Engineer: How does a small protein grip a site that mixes oily and aromatic side chains with charges of both signs? That is the problem posed by the transcription antiterminator LicT from Dorea.

The target sequence is: MHIVSAELGNGSNVDVNKITKLINAVLQIVRIHFKIEFNEKSISYERFLTHLKFFATRVFDNTIYQDSMQEIYKVLIEENEYAYSGVRKIVEYIEKQYSYKLTIDERLYLLIHIKRILDEQSE

The starting 73-residue minibinder is: SKYEIIVEAARRALEQAERRYGGDPAARDLLAALRRAFERLAGAPRFSLEDLDEFTSAFRVTRDTMERRFRAQ

Co-folded model of the target and the binder:
């Protein structure tokens, strides 16, 4: 049984240890649950590992994006309280009626476009 | 300033996209457009909601296009 080391070719300061730990955990879950050993020379294993490396990178990179968009959203709601009051009502309605929690992208989209509509009304 | 906070947050998002997709030639034009949208936002004499909208839209297009491409493989 081999421990997989992740190597990223993007030149960033990504936390390789976190990515490697996630990859190895997934591989171990599969081996133990299904009681198998991987054929590490097969094309199927190579493709699985390639996609798993990309998936693991995506899991951790989403945090940076989410934090960045949340920071922008926080600034905009403080600067645009009236538009934000409408966004809150929309968010509350959708969450209650459809049990759907809007993502940061969806909340930011609403705020930006509602603010643009309101600004056009005052011109 | 609040504008500087927005610009730095956008810069972090741009740099993340460039790290994640920059090794794929299919992303070249998408990342170039995203960087241009960032430069308009960052280089403007004052905050523009239109510049922010263009940046966040370009980011979504880049991410969604590249993730569909990855899943299709």
């Amino acid at each position: 049984m081999h421990i997989v080391s992740a190597e990223l070719g993007n030149g960033s300061n990504v936390d390789v240890n976190k990515i490697t730990k996630l990859i190895n955990a997934v591989l171990q879950i599969v081996r133990i649950h299904f009681k198998i050993e991987f054929n590490e020379k097969s094309i199927s294993y190579e493709r699985f590992l390639t996609h798993l490396k990309f998936f693991a990178t995506r899991v951790f990179d989403n945090t940076i994006y989410q934090d960045s968009m949340q920071e922008i959203y926080k600034v905009l709601i403080e600067e645009n309280e009236y538009a934000y009051s409408g966004v809150r009502k929309i968010v509350e309605y959708i969450e209650k009626q459809y049990s759907y929690k809007l993502t940061i992208d969806e909340r930011l989209y609403l705020l930006i476009h509602i603010k643009r509509i309101l600004d056009e009304q005052s011109e | 300033s609040k504008y500087e906070i927005i610009v730095e947050a956008a810069r972090r998002a741009l740099e993340q996209a460039e790290r994640r997709y920059g090794g794929d030639p299919a992303a070249r034009d998408l990342l170039a457009a995203l960087r241009r949208a960032f430069e308009r936002l960052a280089g403007a004499p004052r905050f523009s909601l239109e510049d922010l909208d263009e940046f966040t839209s370009a980011f979504r297009v880049t991410r969604d296009t590249m993730e569909r491409r990855f899943r299709a493989q």

Analyst: Burying oily surface is generally favorable, while polar groups taken out of water need new partners. All structures and binding effects discussed here are computed, not measured. Each variant is built on, and compared with, the reference, meaning the best design so far.

Engineer: True or false: methionine in place of Leu52, with threonine in place of Asp53, would cost the binder some binding.

Analyst: True, predicted binding is lost. In the reference, Leu52 rests against the target's Ile72, Leu76 and Ile112, while Asp53 hydrogen-bonds to target His113 and pairs with its Arg116. The variant has no reliable placement, and neither substitution can be blamed alone.

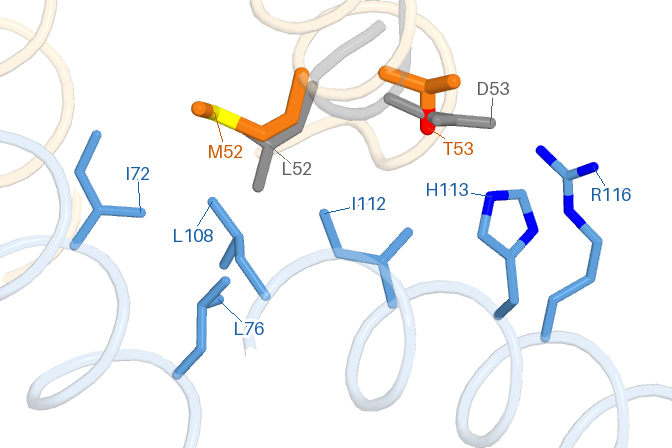
Methionine and threonine in place of Leu52 and Asp53 near target Ile112 and Arg116, with old side chains gray, new ones orange and target residues blue. Here and below, any dashes link polar atoms that lie close in one sampled model; only those that persist from model to model count as bonds in the text.

Engineer: How does asparagine in place of Phe59, with leucine in place of Arg69, change binding?

Analyst: It boosts predicted binding, and this becomes the reference. The contacts don't explain why: position 59 touches target Tyr65 either way, position 69 has no lasting partner, and polar links to the target's Ser68 and Asp105 disappear.

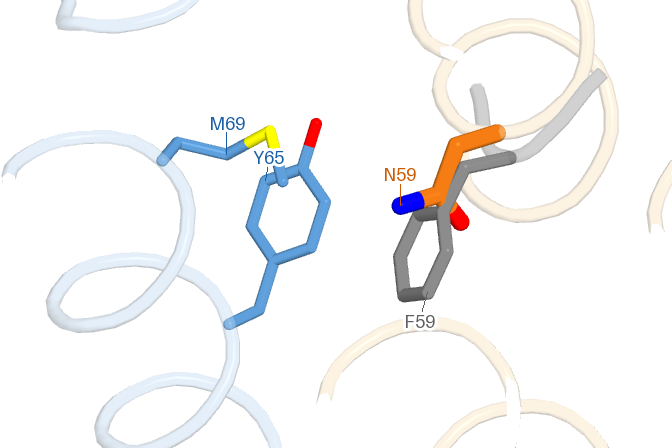
Asparagine in place of Phe59, beside target Tyr65 and Met69.

Engineer: True or false: valine in place of both Ala10 and Glu67 makes a weaker binder.

Analyst: True, it is predicted to be far weaker. Ala10 only grazes target Ile72, and valine cannot form the salt bridge to target Arg58 that Glu67 makes in the starting design. Without a dependable pose, the cause stays open.

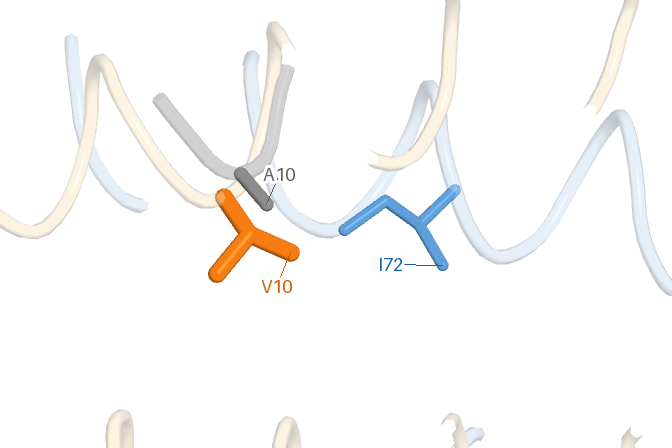
Valine in place of Ala10, overlaid on the reference pose near target Ile72.

Engineer: Would histidine in place of Arg12 leave binding unaffected?

Analyst: No, modelled binding drops sharply. Arg12, on the binder's first helix, forms a salt bridge with target Glu71. Histidine finds no lasting partner, probably because it is shorter and mostly uncharged, and the binder shifts.

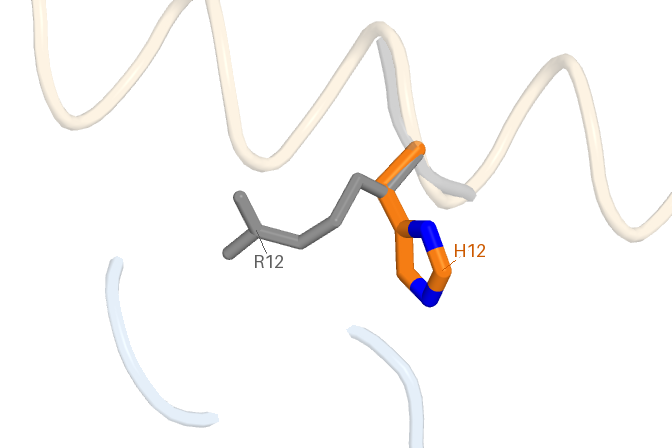
Histidine in place of Arg12, with the old binder overlaid on the new pose and no target residue near enough to draw.

Engineer: Choose a label for methionine in place of Ala9 with lysine in place of Arg63: beneficial, detrimental or neutral.

Analyst: Strongly detrimental in the prediction, with no trustworthy pose. Ala9 fits against the target's Ser68, Glu71 and Ile72, so methionine may crowd them. However, Arg63's hydrogen bond to target Asn62 is also at stake.

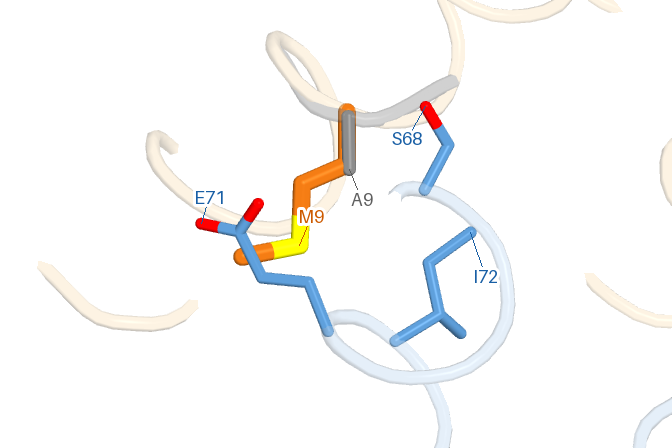
Methionine in place of Ala9, overlaid on the reference pose near target Ser68, Glu71 and Ile72.

Engineer: Would leucine in place of Ile5, with proline in place of Leu52, cost some binding?

Analyst: Yes, the computed loss is large, and the placement is uncertain. Ile5 lies against the target's Glu71 and Val75, and Leu52 against its oily patch. Proline may disrupt the binder's third helix, though its effect isn't isolated.

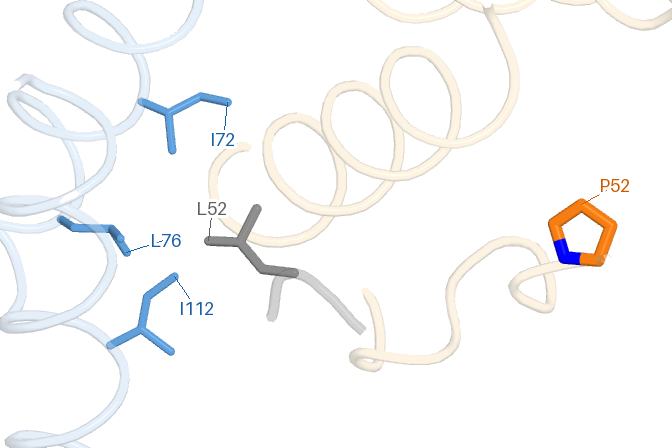
Proline in place of Leu52, overlaid on the reference pose near target Ile72, Leu76 and Ile112.

Engineer: Briefly, what does arginine in place of Ala10, with isoleucine in place of Leu49, do?

Analyst: It severely erodes predicted binding, leaving no clear pose. Ala10 sits by target Ile72, and Leu49 leans on the target's Lys115 and Arg116. Either added bulk or altered branching could spoil the fit.

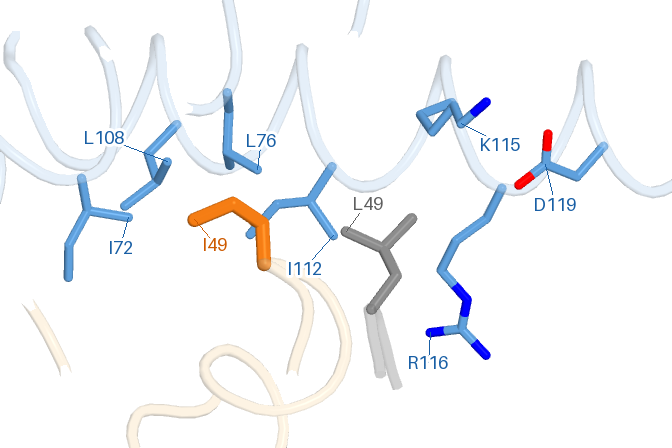
Isoleucine in place of Leu49, overlaid on the reference pose near target Ile112, Lys115 and Arg116.

Engineer: True or false: isoleucine in place of Arg63 weakens the binder.

Analyst: True, it is modelled as weaker. Isoleucine still touches target Tyr65 but cannot hydrogen-bond to target Asn62. The whole binder also moves, so the missing bond may be only part of the reason.

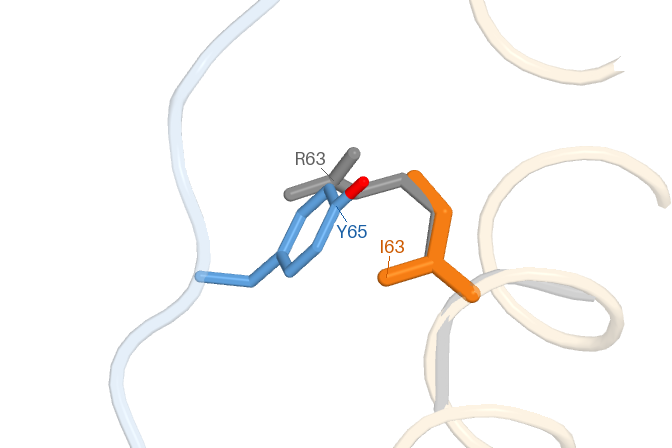
Isoleucine in place of Arg63 near target Tyr65, with the old binder overlaid on the new pose.

Engineer: Is binding unaffected by tryptophan in place of Arg20?

Analyst: No, it is expected to drop. Arg20 sits near the like-charged target Arg58 but forms a salt bridge with target Asp61. Tryptophan lies against the target's Thr57 and Asp61, which apparently does not repay the lost charge pair.

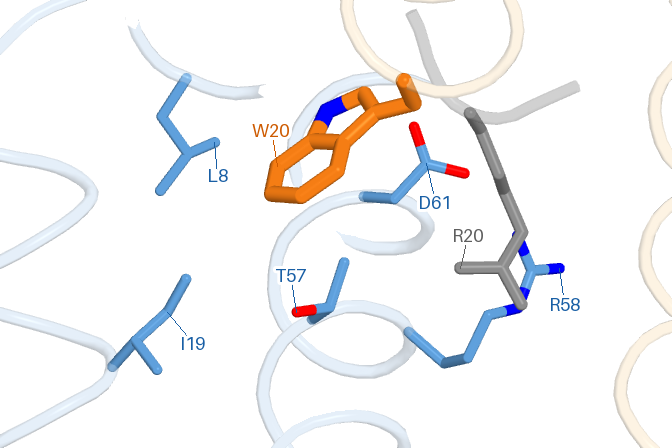
Tryptophan in place of Arg20, beside target Thr57, Arg58 and Asp61.

Engineer: Is glutamate in place of Arg60 beneficial, detrimental or neutral?

Analyst: Highly beneficial, as predicted binding goes, and it becomes the reference. Arg60, on the third helix, merely brushes target Asp105. In a shifted pose, glutamate pairs with the target's Arg58, hydrogen-bonds to its His51 and lies against its Phe54 and Tyr109. Reversing the charge seems to suit this basic, aromatic patch. Binder Asp53 also gains a salt bridge to target Arg47.

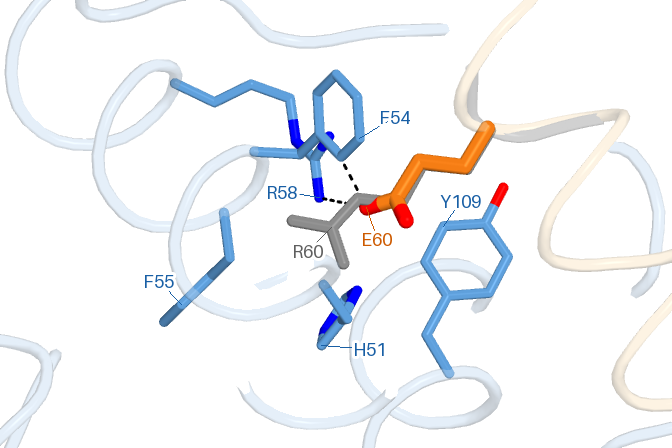
Glutamate in place of Arg60 near target His51, Phe54, Arg58 and Tyr109, with the old binder overlaid on the new pose.

Engineer: True or false: valine in place of Asp64, with tyrosine in place of Arg71, would cost binding.

Analyst: True, computed binding falls. Asp64 pairs with target Arg58 and hydrogen-bonds to target Tyr65, whereas valine hardly reaches either. Position 71 loses only a glancing contact with target Thr63, so the missing carboxylate is the likelier, though unproven, cause.

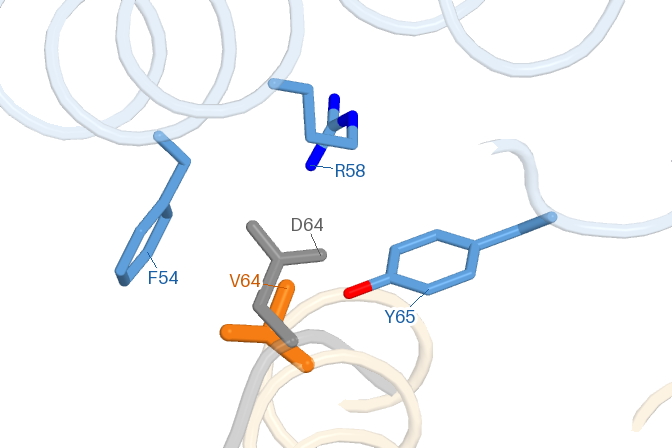
Valine in place of Asp64, beside target Phe54, Arg58 and Tyr65.

Engineer: How does leucine in place of Arg63 change binding?

Analyst: It leaves predicted binding about as is, and the reference stands. Leucine keeps contact with target Tyr65 but gives up a salt bridge to its Asp105 and a hydrogen bond to its Tyr109. Those links look dispensable here. The earlier isoleucine differs in both branching and reference pose.

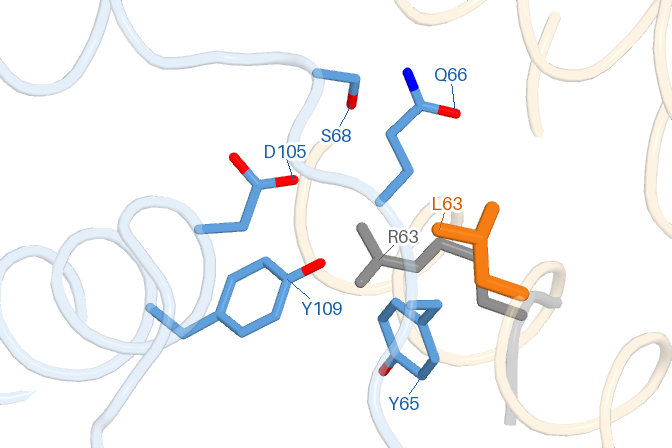
Leucine in place of Arg63, beside target Tyr65, Asp105 and Tyr109.

Engineer: True or false: glycine in place of Ala9, with phenylalanine in place of Asn59, makes a weaker binder.

Analyst: False, it is predicted to be stronger, and both substitutions enter the reference. The restored phenylalanine settles against the target's Ser68 and Met69, which asparagine only skims, while glycine eases away from target Ile72. The shifted pose may now favor the ring, but neither substitution earns sole credit.

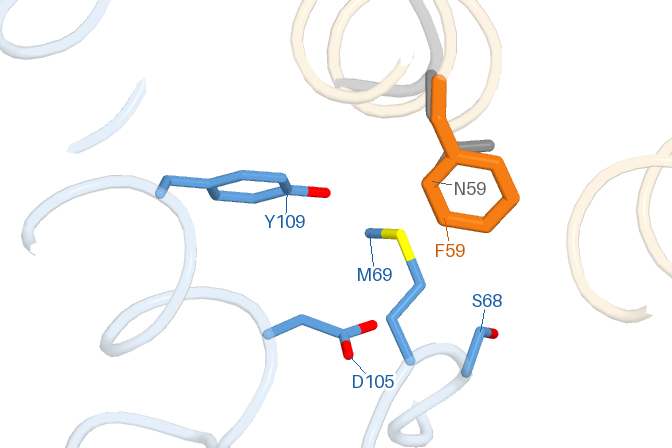
Phenylalanine in place of Asn59, beside target Ser68 and Met69.

Engineer: Would histidine in place of Leu49 leave binding unchanged?

Analyst: No, modelled binding plunges, and no credible pose emerges. Leu49 nestles against the target's Ile112, Lys115 and Arg116. Lysine and arginine have oily stems, which probably suit leucine better than a polar ring.

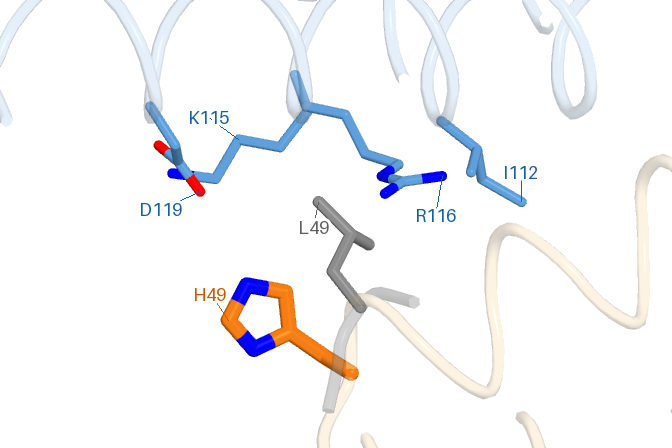
Histidine in place of Leu49, overlaid on the reference pose near target Ile112, Lys115 and Arg116.

Engineer: Which label fits tryptophan in place of Ala13 with valine in place of Leu52?

Analyst: Detrimental, by a large predicted margin. Tryptophan keeps alanine's contact with target Met69, reaches its Asp67 and hydrogen-bonds to its Ser68 backbone, while valine still meets target Ile112. Elsewhere, binder Gln16 and Ser57 lose hydrogen bonds, so local gains may come at the expense of the wider fit.

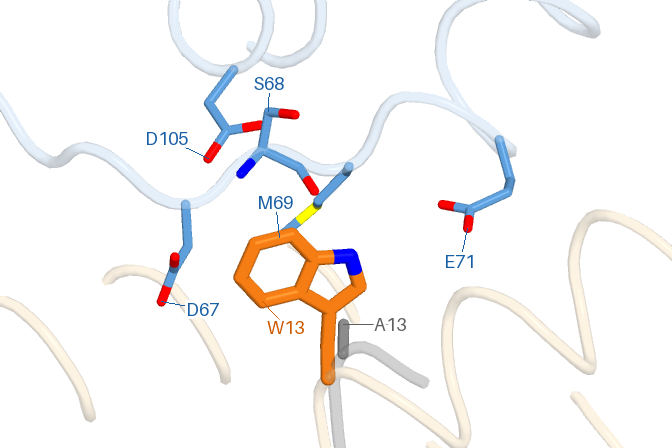
Tryptophan in place of Ala13, beside target Asp67, Ser68 and Met69.

Engineer: Would serine in place of Ala13, with aspartate in place of Ser57, cost binding?

Analyst: Yes, much of the expected binding is lost. Ala13 touches target Met69, and Ser57 hydrogen-bonds to target Arg47. Aspartate might seem a natural partner for that arginine, but the variant has no reliable pose to show which substitution hurts.

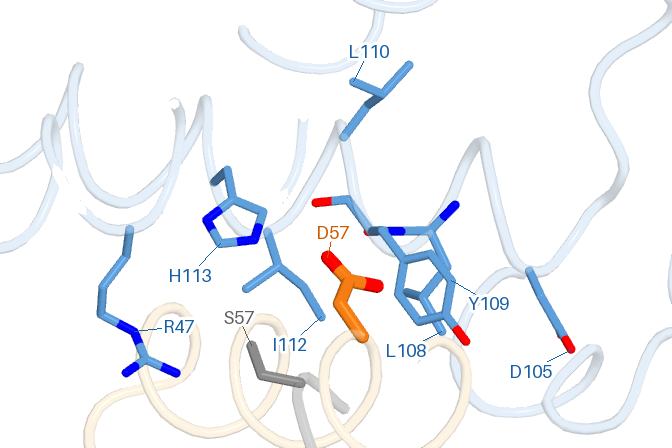
Aspartate in place of Ser57, overlaid on the reference pose near target Arg47, Tyr109 and His113.

Engineer: What does tryptophan in place of Asp53 do?

Analyst: Predicted binding barely shifts, so aspartate stays. Salt bridges to the target's Arg47 and Arg116 give way to broader packing and a hydrogen bond to its His113, while contacts with its Phe54 disappear elsewhere. The trade appears roughly even.

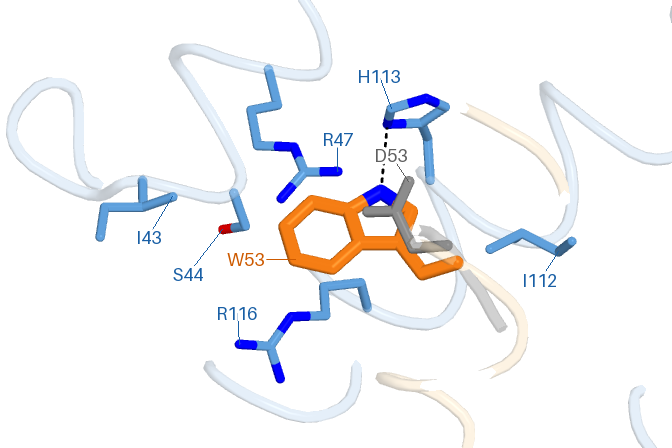
Tryptophan in place of Asp53, beside target Arg47, His113 and Arg116.

Engineer: True or false: alanine in place of Ile5, with proline in place of Glu60, weakens the binder.

Analyst: True, it is computed to be far weaker, with no settled placement. Alanine offers target Val75 less surface, while proline removes the charge facing target Arg58 and may bend the helix. Their effects cannot be separated.

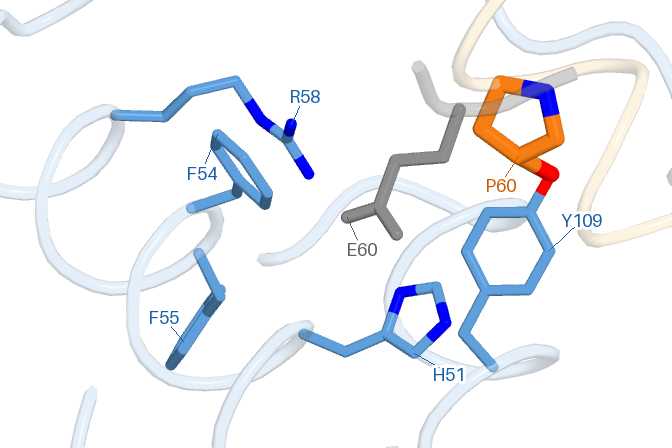
Proline in place of Glu60, beside target His51, Phe54, Arg58 and Tyr109.

Engineer: Which design is best overall?

Analyst: The one carrying Gly9, Glu60 and Leu69, with Phe59 restored, which is predicted to bind far better than the start.

Its sequence is: SKYEIIVEGARRALEQAERRYGGDPAARDLLAALRRAFERLAGAPRFSLEDLDEFTSAFEVTRDTMERLFRAQ

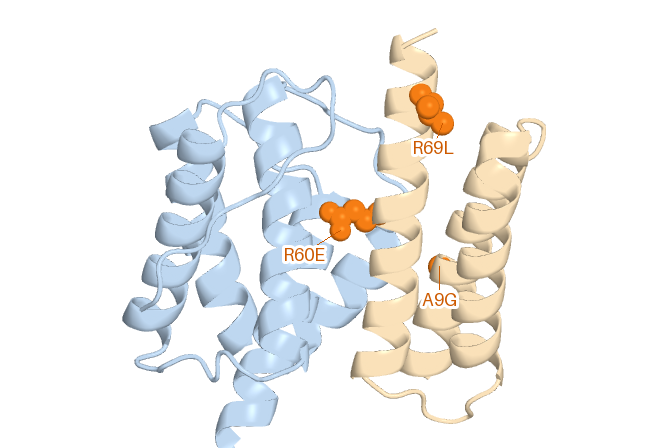
The final complex, with the target pale blue, the binder pale orange and side chains that differ from the start as orange spheres.

Engineer: What does this target want from a binder?

Analyst: The predictions favor acidic side chains along the third helix, above all Glu60 facing the target's His51 and Arg58, probably supported by Asp64. They also favor oily packing: Leu49 and Leu52 against target Ile112, Phe59 and a small Ala13 against target Met69, and Ile5 and Ile6 against target Val75. Position 53 accepts aspartate or tryptophan, and position 63 arginine or leucine.

They disfavor histidine at 12 or 49, tryptophan at 20 and, in the earlier pose, isoleucine at 63. Helical prolines and extra bulk at 9, 10 or 13 also look risky, though that evidence comes only from paired substitutions.